Designing a nanobody against a biotin/lipoyl-binding carrier protein

The target is a bacterial biotin/lipoyl-binding carrier protein, or one domain of it. The site is a stretch of strand and its neighboring loops, where methionines and other hydrophobic residues lie among a few charged ones. Nothing here was tested in a laboratory: all structures and effects on binding are model predictions.

Target sequence: MEDGFPVRAELPGTVAAVLVTAGSEVEAGATLVLLDSMKMEIPVLAPRAGHVRRVVVGPGDRLQQGDLVAVLDPALT

Starting nanobody: EVQLVESGGGVVQPGGSLRLSCVASRITGIIKYLAWYRQTPGNQRDWLATISLDGSASYADSVKGRFTVSRDNAKNTVYLQMNSLRPEDTALYYCRDLIRNYWGQGTLVTVSS

Predicted structure:
């Protein structure tokens, strides 16, 4: 079973860009994905530092609030 | 340090109206994208509306036509005008800076007869 931290869309939108890949290291507040919501480009942010285990969305995907975007693992310290 | 403060919540009868305000601190600066959310006990925060710096807005279907978001950039304030309120609109209402991920403390809206 995967114990990673899920990152979910917090509003509806279409994926405009994916800015990270599996293995990327991210800080809290880093943008993982950009959503197009009525011509607004809204970031999906990392809620904590870590590394990206996987990204489950791609450009053009239509998301609703709550849809899984990525899974993070804790940062190695 | 508080970056966003909601106000304007209260008790109102079904069919009534309220206007919520979200005031950003001067240190916070101009908010590019601001969203309103609401939360009932035991549930996650539901997205309601987003407004951009230029005043363009989008709305969740559940509130479209009843709620209007607007902003006054000179006051660094965003408003949520809520009309035709229903008991299911009872919730704690939050504003959020979508770029910096700031949240306000919430303001309670109760719709009951």
């Amino acid at each position: 079973m995967e114990d990673g931290f899920p990152v979910r869309a917090e509003l509806p939108g279409t994926v405009a860009a994916v800015l990270v890949t599996a293995g990327s290291e991210v800080e809290a507040g880093a943008t993982l994905v950009l959503l197009d919501s009525m011509k607004m480009e809204i970031p999906v942010l990392a809620p904590r530092a870590g590394h990206v285990r996987r990204v489950v969305v791609g450009p053009g995907d239509r998301l609703q609030q709550g849809d899984l975007v990525a899974v993070l693992d804790p940062a190695l310290t | 340090e508080v970056q966003l403060v909601e106000s304007g919540g209260g008790v109102v009868q079904p069919g009534g109206s309220l206007r919520l305000s979200c005031v950003a601190s001067r240190i916070t600066g101009i908010i590019k994208y601001l969203a309103w959310y609401r939360q009932t006990p035991g549930n996650q925060r539901d997205w309601l509306a987003t407004i951009s710096l230029d005043g363009s807005a989008s709305y969740a279907d559940s509130v479209k036509g009843r709620f209007t978001v607007s902003r006054d950039n000179a006051k660094n304030t965003v408003y949520l005008q809520m009309n035709s309120l229903r008991p299911e609109d009872t919730a704690l209402y939050y504003c959020r800076d979508l770029i910096r991920n700031y949240w306000g403390q919430g303001t309670l809206v109760t719709v009951s007869s």

Residues are numbered sequentially along each chain, without an antibody numbering scheme. The starting nanobody meets the target with all three CDR loops and with framework residues Tyr37, Arg45 and Trp47. Every mutation is in the nanobody, and each round builds on and is compared with the current lead, initially this starting design.

What does p.Tyr33Phe do in CDR1? It is predicted to destabilize the complex greatly. Tyr33 lies against target Met40, Glu41 and Ile42 and hydrogen-bonds to the Glu41 backbone, whereas the variant cannot be placed reliably. Phenylalanine lacks only the hydroxyl, suggesting that this group anchors the ring.

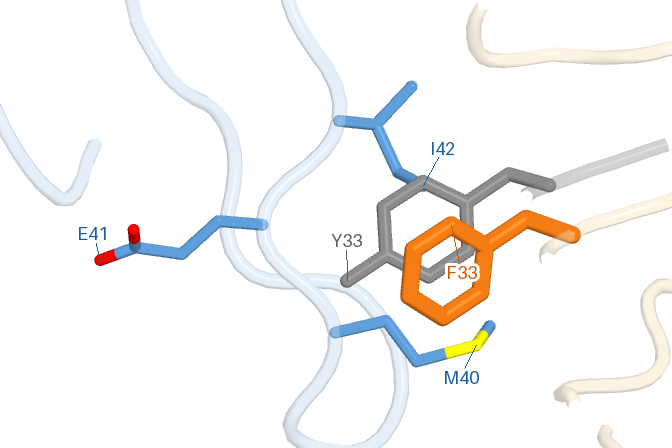
The p.Tyr33Phe mutation beside target Met40, Glu41 and Ile42, with the old side chain gray, the new one orange and target residues blue. These views use one predicted model apiece and draw its polar contacts as dashes; the description keeps to bonds found in a majority of the models.

How does p.Ser56Arg in CDR2 fare with p.Arg96Gly in CDR3? The calculation strongly disfavors the pair. Ser56 only grazes target Met40, while Arg96 forms a salt bridge with target Glu10. The variant has no dependable binding mode. Losing the bridge is a plausible cause, though the two effects cannot be separated.

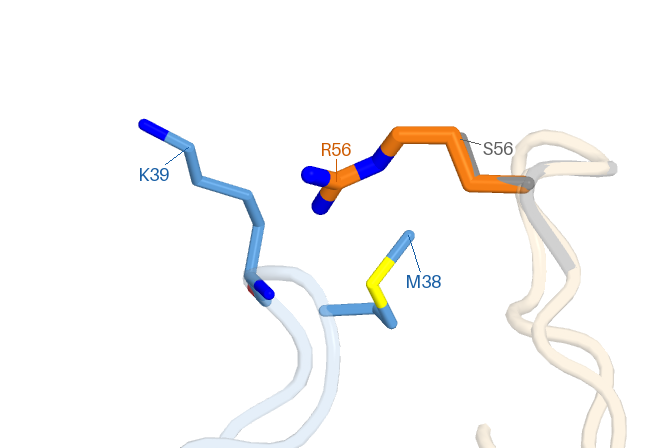
The p.Ser56Arg mutation near target Met38 and Lys39, with the variant overlaid on the earlier pose.

What happens with p.Ser56Leu in CDR2 and p.Asn101Met in CDR3? Together they are predicted to stabilize the complex. Leu56 rests against target Lys39 and Met40, which serine hardly reached. Met101 keeps asparagine's contact with target Leu45 and extends to Pro47, while the nanobody's Arg96 gains packing against target Glu10. Both new side chains probably bury more nonpolar surface, and this variant becomes the current lead.

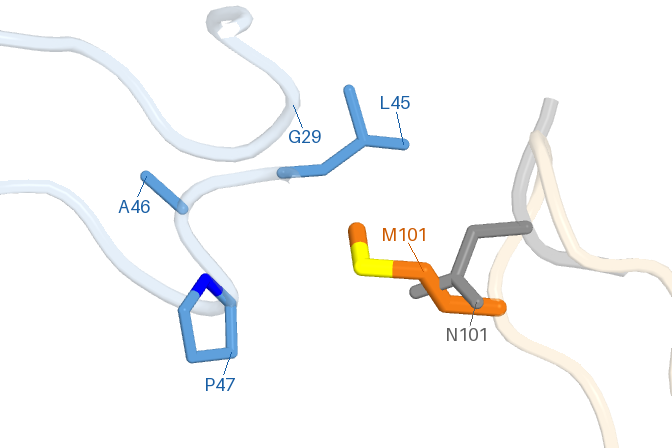
The p.Asn101Met mutation near target Leu45, Ala46 and Pro47.

How does the complex respond to p.Ser58Thr in CDR2? The calculation disfavors it. Serine touches target Met38, and threonine touches Met40 as well. The added contact does not explain the result, although a branched side chain may fit awkwardly here.

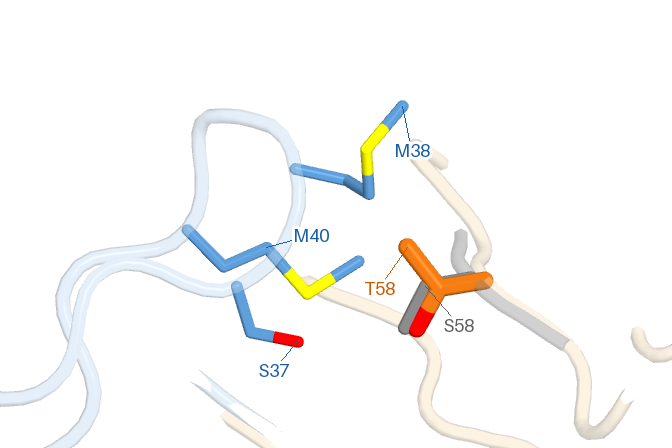
The p.Ser58Thr mutation near target Ser37, Met38 and Met40.

What is the effect of p.Leu56Ile in CDR2? It is predicted to destabilize the complex. Leucine covers target Lys39 and Met40, but isoleucine only brushes Met40. Because the two are isomers, shape is the likely reason: isoleucine branches closer to the backbone and puts its bulk elsewhere.

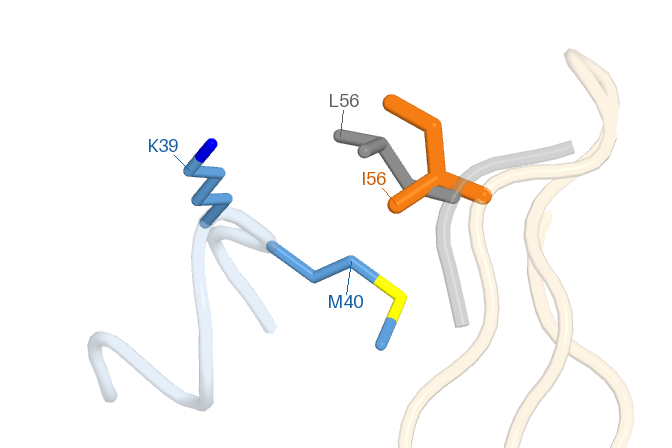
The p.Leu56Ile mutation beside target Lys39 and Met40.

What follows from p.Thr50Phe with p.Leu56Ser, both in CDR2? The pair is heavily disfavored by the calculation. Thr50 and Leu56 both contact target Met40 in the current lead, and replacing them leaves the binding mode uncertain. The ring may crowd one spot while serine uncovers another.

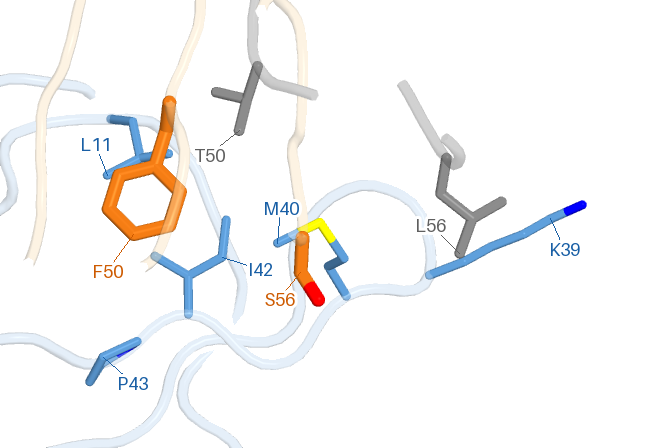
The p.Thr50Phe and p.Leu56Ser mutations near target Leu11, Lys39, Met40 and Ile42.

And if p.Thr50Phe comes with p.Leu98Trp in CDR3? This combination is predicted to destabilize the complex. Phe50 reaches beyond target Met40 to Leu11 and Ile42. Trp98 keeps leucine's contact with target Ile42, adds Glu10, Leu11 and Pro43, and hydrogen-bonds to the Pro43 backbone. However, the nanobody's Tyr33 loses target Met40 and Glu41, hydrogen bond included, so the new rings seem to gain their contacts at its expense.

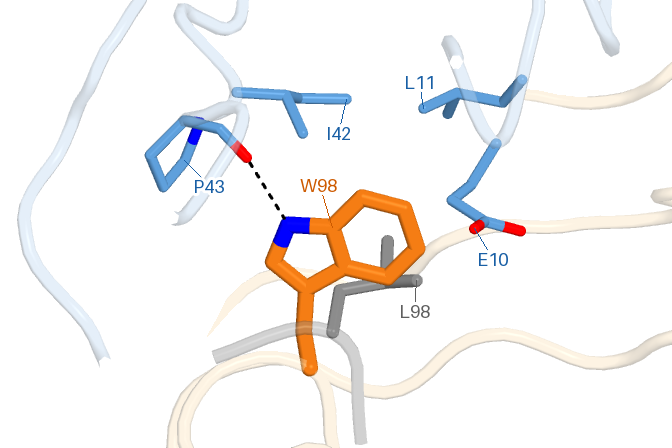
The p.Leu98Trp mutation near target Glu10, Leu11, Ile42 and Pro43.

What comes of p.Ser52Met in CDR2? A large destabilization of the complex is predicted. Ser52 sits against target Met40, and with methionine no trustworthy arrangement emerges. There is probably too little room for a long side chain, even a hydrophobic one.

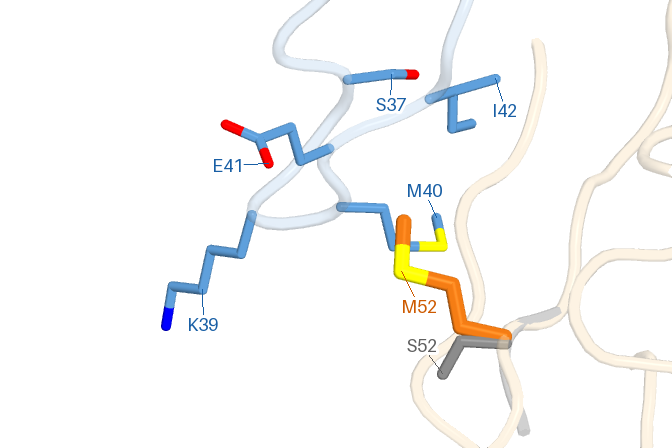
The p.Ser52Met mutation near target Lys39, Met40 and Glu41, with the variant overlaid on the earlier pose.

How does p.Ser58Asp fare in CDR2? The calculation favors it. Aspartate keeps serine's contact with target Met38 and adds a hydrogen bond to target Ser37, while the nanobody's Tyr33 now also reaches target Pro43. A short carboxylate appears well placed to accept this bond. The mutation joins Leu56 and Met101 in the current lead.

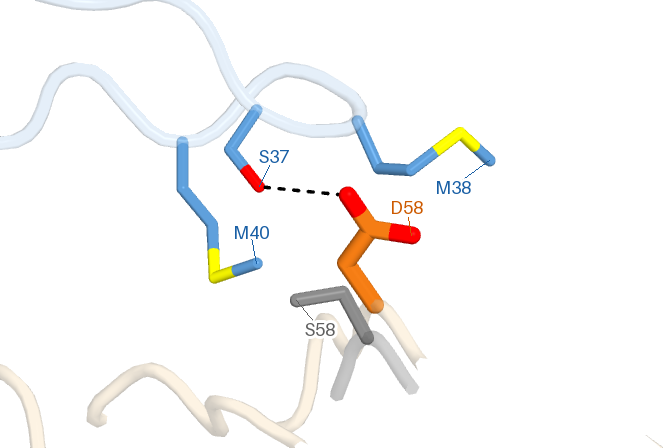
The p.Ser58Asp mutation near target Ser37, Met38 and Met40.

What does p.Ile51Pro do in CDR2? It is strongly disfavored by the calculation. Ile51 makes only glancing contact with target Met40, yet the variant cannot be positioned with confidence. Proline restricts the backbone and removes an amide hydrogen, so it may distort the support for neighboring interface residues.

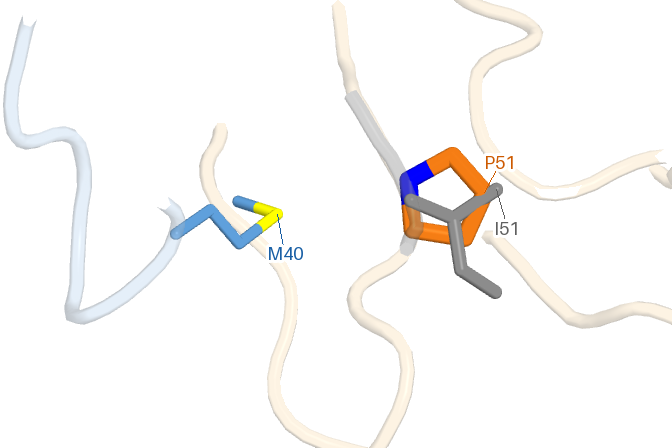
The p.Ile51Pro mutation near target Met40, with the variant overlaid on the earlier pose.

What happens with p.Asp58His in CDR2 and p.Met101Ile in CDR3? They are predicted to destabilize the complex substantially. His58 trades the hydrogen bond with target Ser37 for one with the Met38 backbone and touches Met38 and Met40. Ile101 contacts target Ala28, Leu45 and Pro47, where methionine in the current lead engages only Leu45. Meanwhile, the nanobody's Tyr33, Ser52 and Leu56 lose target Pro43, Met40 and Lys39, respectively, which may outweigh the gains.

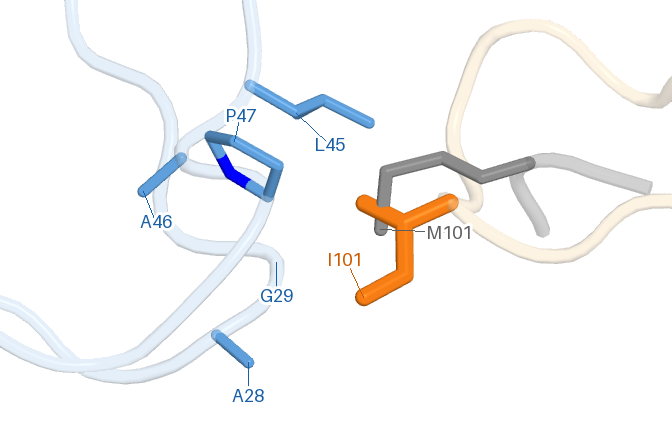
The p.Met101Ile mutation near target Ala28, Leu45 and Pro47.

What is the effect of p.Arg96Leu in CDR3? The calculation disfavors it by a wide margin. The salt bridge with target Glu10 gives way to a faint contact, although the nanobody's Leu98 picks up target Leu11. This single change points to the charge pairing as important, since leucine offers a carboxylate no partner.

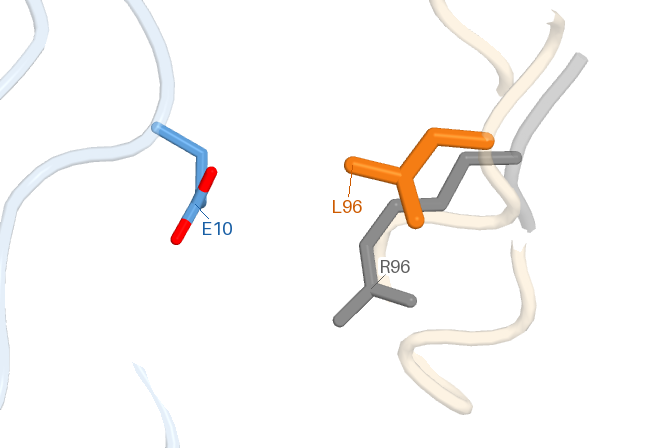
The p.Arg96Leu mutation beside target Glu10.

How does p.Ala57Leu in CDR2 combine with p.Arg96Gly in CDR3? The predicted result is a much less stable complex. Like alanine, Leu57 merely skims target Met38 and Met40. Gly96 makes no lasting target contact, and the nanobody's Tyr33 loses target Pro43. Given the previous round, the missing salt bridge is the likelier cause.

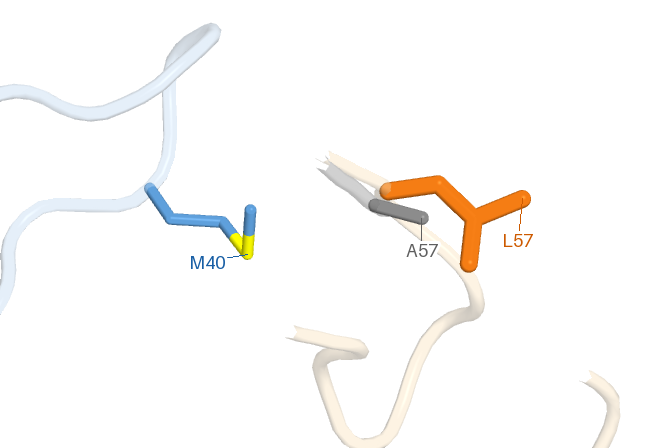
The p.Ala57Leu mutation near target Met40.

What follows from p.Tyr33Asn in CDR1? It is predicted to destabilize the complex severely. Tyr33 spans target Met40 through Pro43 and bonds to the Glu41 backbone; with asparagine, the model finds no convincing placement. Considered alongside phenylalanine, this suggests that the position needs both a ring and a polar tip.

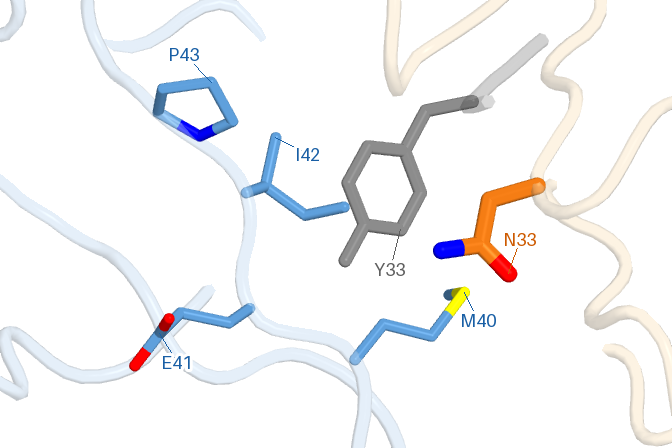
The p.Tyr33Asn mutation beside target Met40, Glu41, Ile42 and Pro43.

What do p.Leu56Ser in CDR2 and p.Met101Asn in CDR3 do together? Restoring these starting residues is strongly disfavored by the calculation. Ser56 gives up target Lys39 and scarcely reaches Met40, Asn101 still touches target Leu45, and the nanobody's Tyr33 loses target Pro43. The hydrophobic pair thus seems to matter with Asp58 present too, though their separate shares remain unknown.

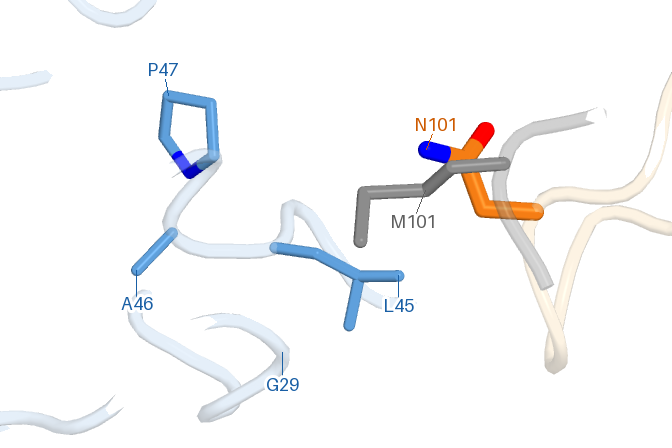
The p.Met101Asn mutation near target Leu45, Ala46 and Pro47.

How does the complex respond to p.Asp58Asn in CDR2? The model predicts a large destabilization. Asparagine retains both the hydrogen bond to target Ser37 and the contact with Met38, though the nanobody's Leu56 loses target Met40. These contacts hardly explain so large an effect. Aspartate's negative charge may matter, perhaps through attraction to target Lys39, but no salt bridge is seen.

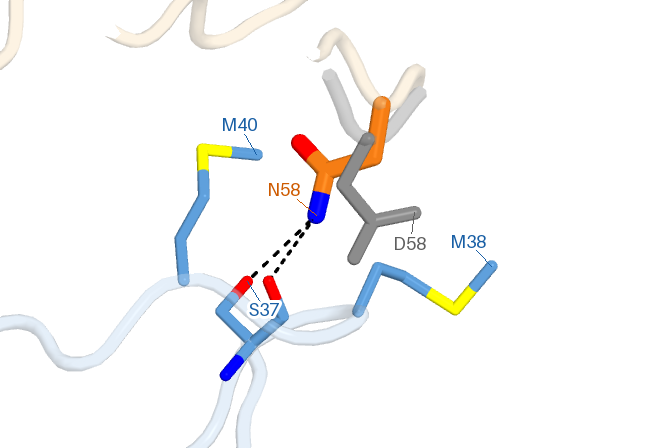
The p.Asp58Asn mutation near target Ser37, Met38 and Met40.

What comes of p.Thr50Asp in CDR2 with p.Ile99Phe in CDR3? The calculation heavily disfavors them. The old contacts, Thr50 with target Met40 and Ile99 with target Pro43, vanish as the nanobody adopts a different pose. Asp50 forms a salt bridge with target Arg54 and a hydrogen bond to the Met1 backbone. Phe99 meets target Leu63, Asp67 and Leu68, bonding backbone to backbone with Leu68. A charge beside the original hydrophobic patch may drive the move.

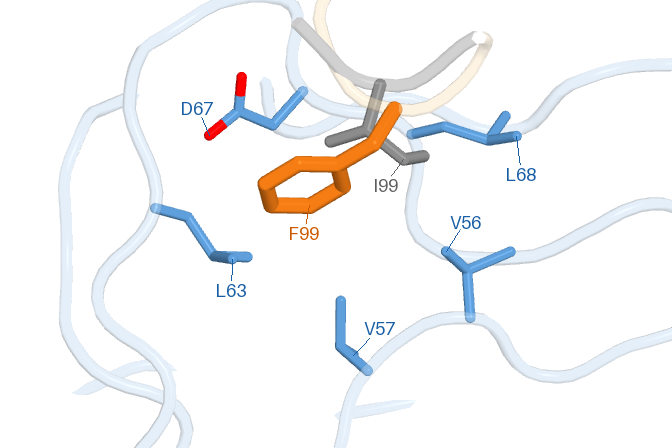
The p.Ile99Phe mutation near target Leu63, Asp67 and Leu68, with the earlier nanobody overlaid on the new pose.

What happens with p.Tyr33Pro in CDR1 and p.Ile99Tyr in CDR3? The pair is predicted to destabilize the complex greatly. Of tyrosine's contacts, Pro33 keeps only target Met40. Tyr99 adds target Ile42 to isoleucine's Pro43 contact and takes over the hydrogen bond to the Glu41 backbone. However, the nanobody's Thr50 shifts from target Met40 to Met38, and Leu56 loses target Lys39 and Met40. Supplying that bond from another loop apparently cannot replace Tyr33.

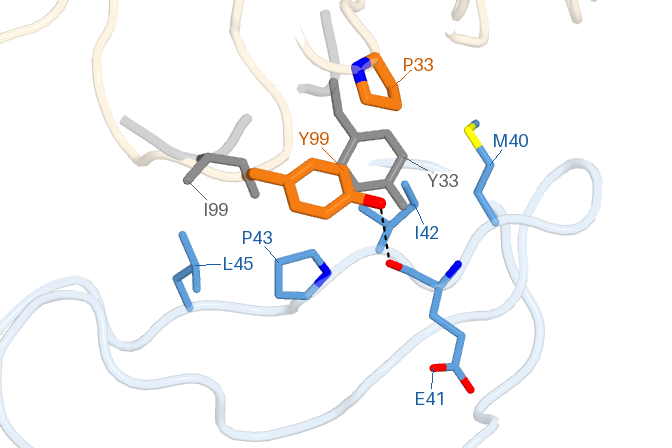
The p.Tyr33Pro and p.Ile99Tyr mutations near target Met40, Glu41, Ile42 and Pro43.

How does p.Ala57Leu in CDR2 fare with p.Leu98Val in CDR3? This variant is strongly disfavored by the calculation. Ala57 lies at the fringe of target Met38 and Met40, and Leu98 rests on target Ile42; after the changes, no reliable pose is found. Leu57 allowed a pose earlier, so valine's shorter reach is a suspect, though it is never tried alone.

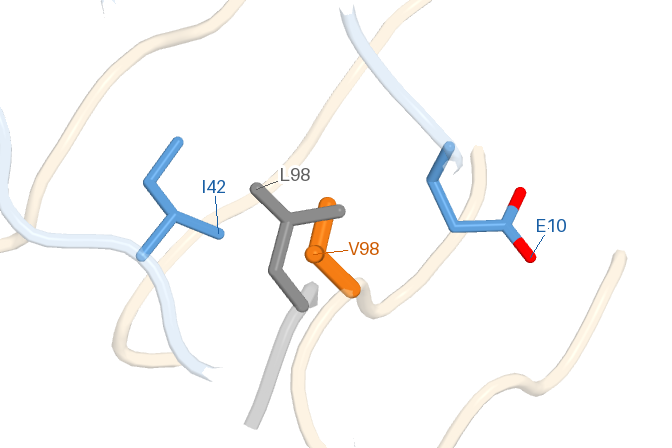
The p.Leu98Val mutation near target Glu10 and Ile42.

The best design overall carries p.Ser56Leu, p.Ser58Asp and p.Asn101Met. Its interface is modelled with confidence, and its complex is predicted to be far more stable than the starting one.

Final nanobody: EVQLVESGGGVVQPGGSLRLSCVASRITGIIKYLAWYRQTPGNQRDWLATISLDGLADYADSVKGRFTVSRDNAKNTVYLQMNSLRPEDTALYYCRDLIRMYWGQGTLVTVSS

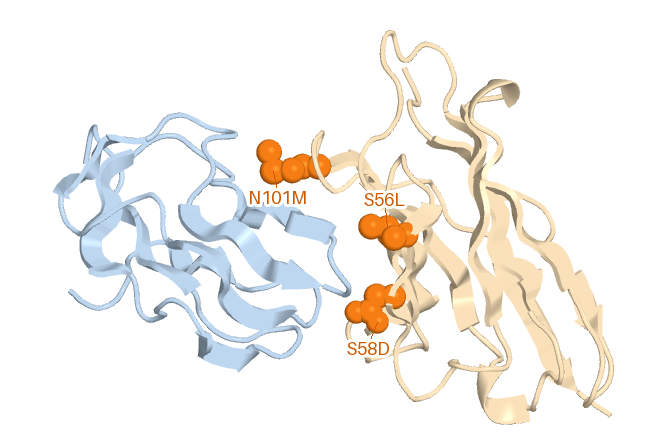
The final complex, with the target pale blue, the nanobody pale orange and the changed side chains Leu56, Asp58 and Met101 as orange spheres.

Against this target, the predictions favor a nanobody with two anchors: Tyr33, whose ring covers target Met40 through Pro43 while it hydrogen-bonds to the Glu41 backbone, and positively charged Arg96 opposite target Glu10. Around target Met40 they favor small residues at nanobody positions 50 and 52 and leucine at 56, with aspartate at 58 beside target Ser37 and Met38. Hydrophobic Leu98, Ile99 and Met101 follow target Ile42, Pro43 and Leu45, though none is tested in isolation. The framework contacts of Tyr37, Arg45 and Trp47 with target Glu10, Leu11, Pro12 and Gln65 persist but are never varied.

The predictions argue against replacing either anchor, neutralizing Asp58, putting proline at 51, lengthening residue 52, or branching close to the backbone at 56 or 58. Variants with a ring or a charge at 50 also fare poorly, though always alongside another mutation. Extra contacts are not expected to help when they displace the ones already holding the interface together.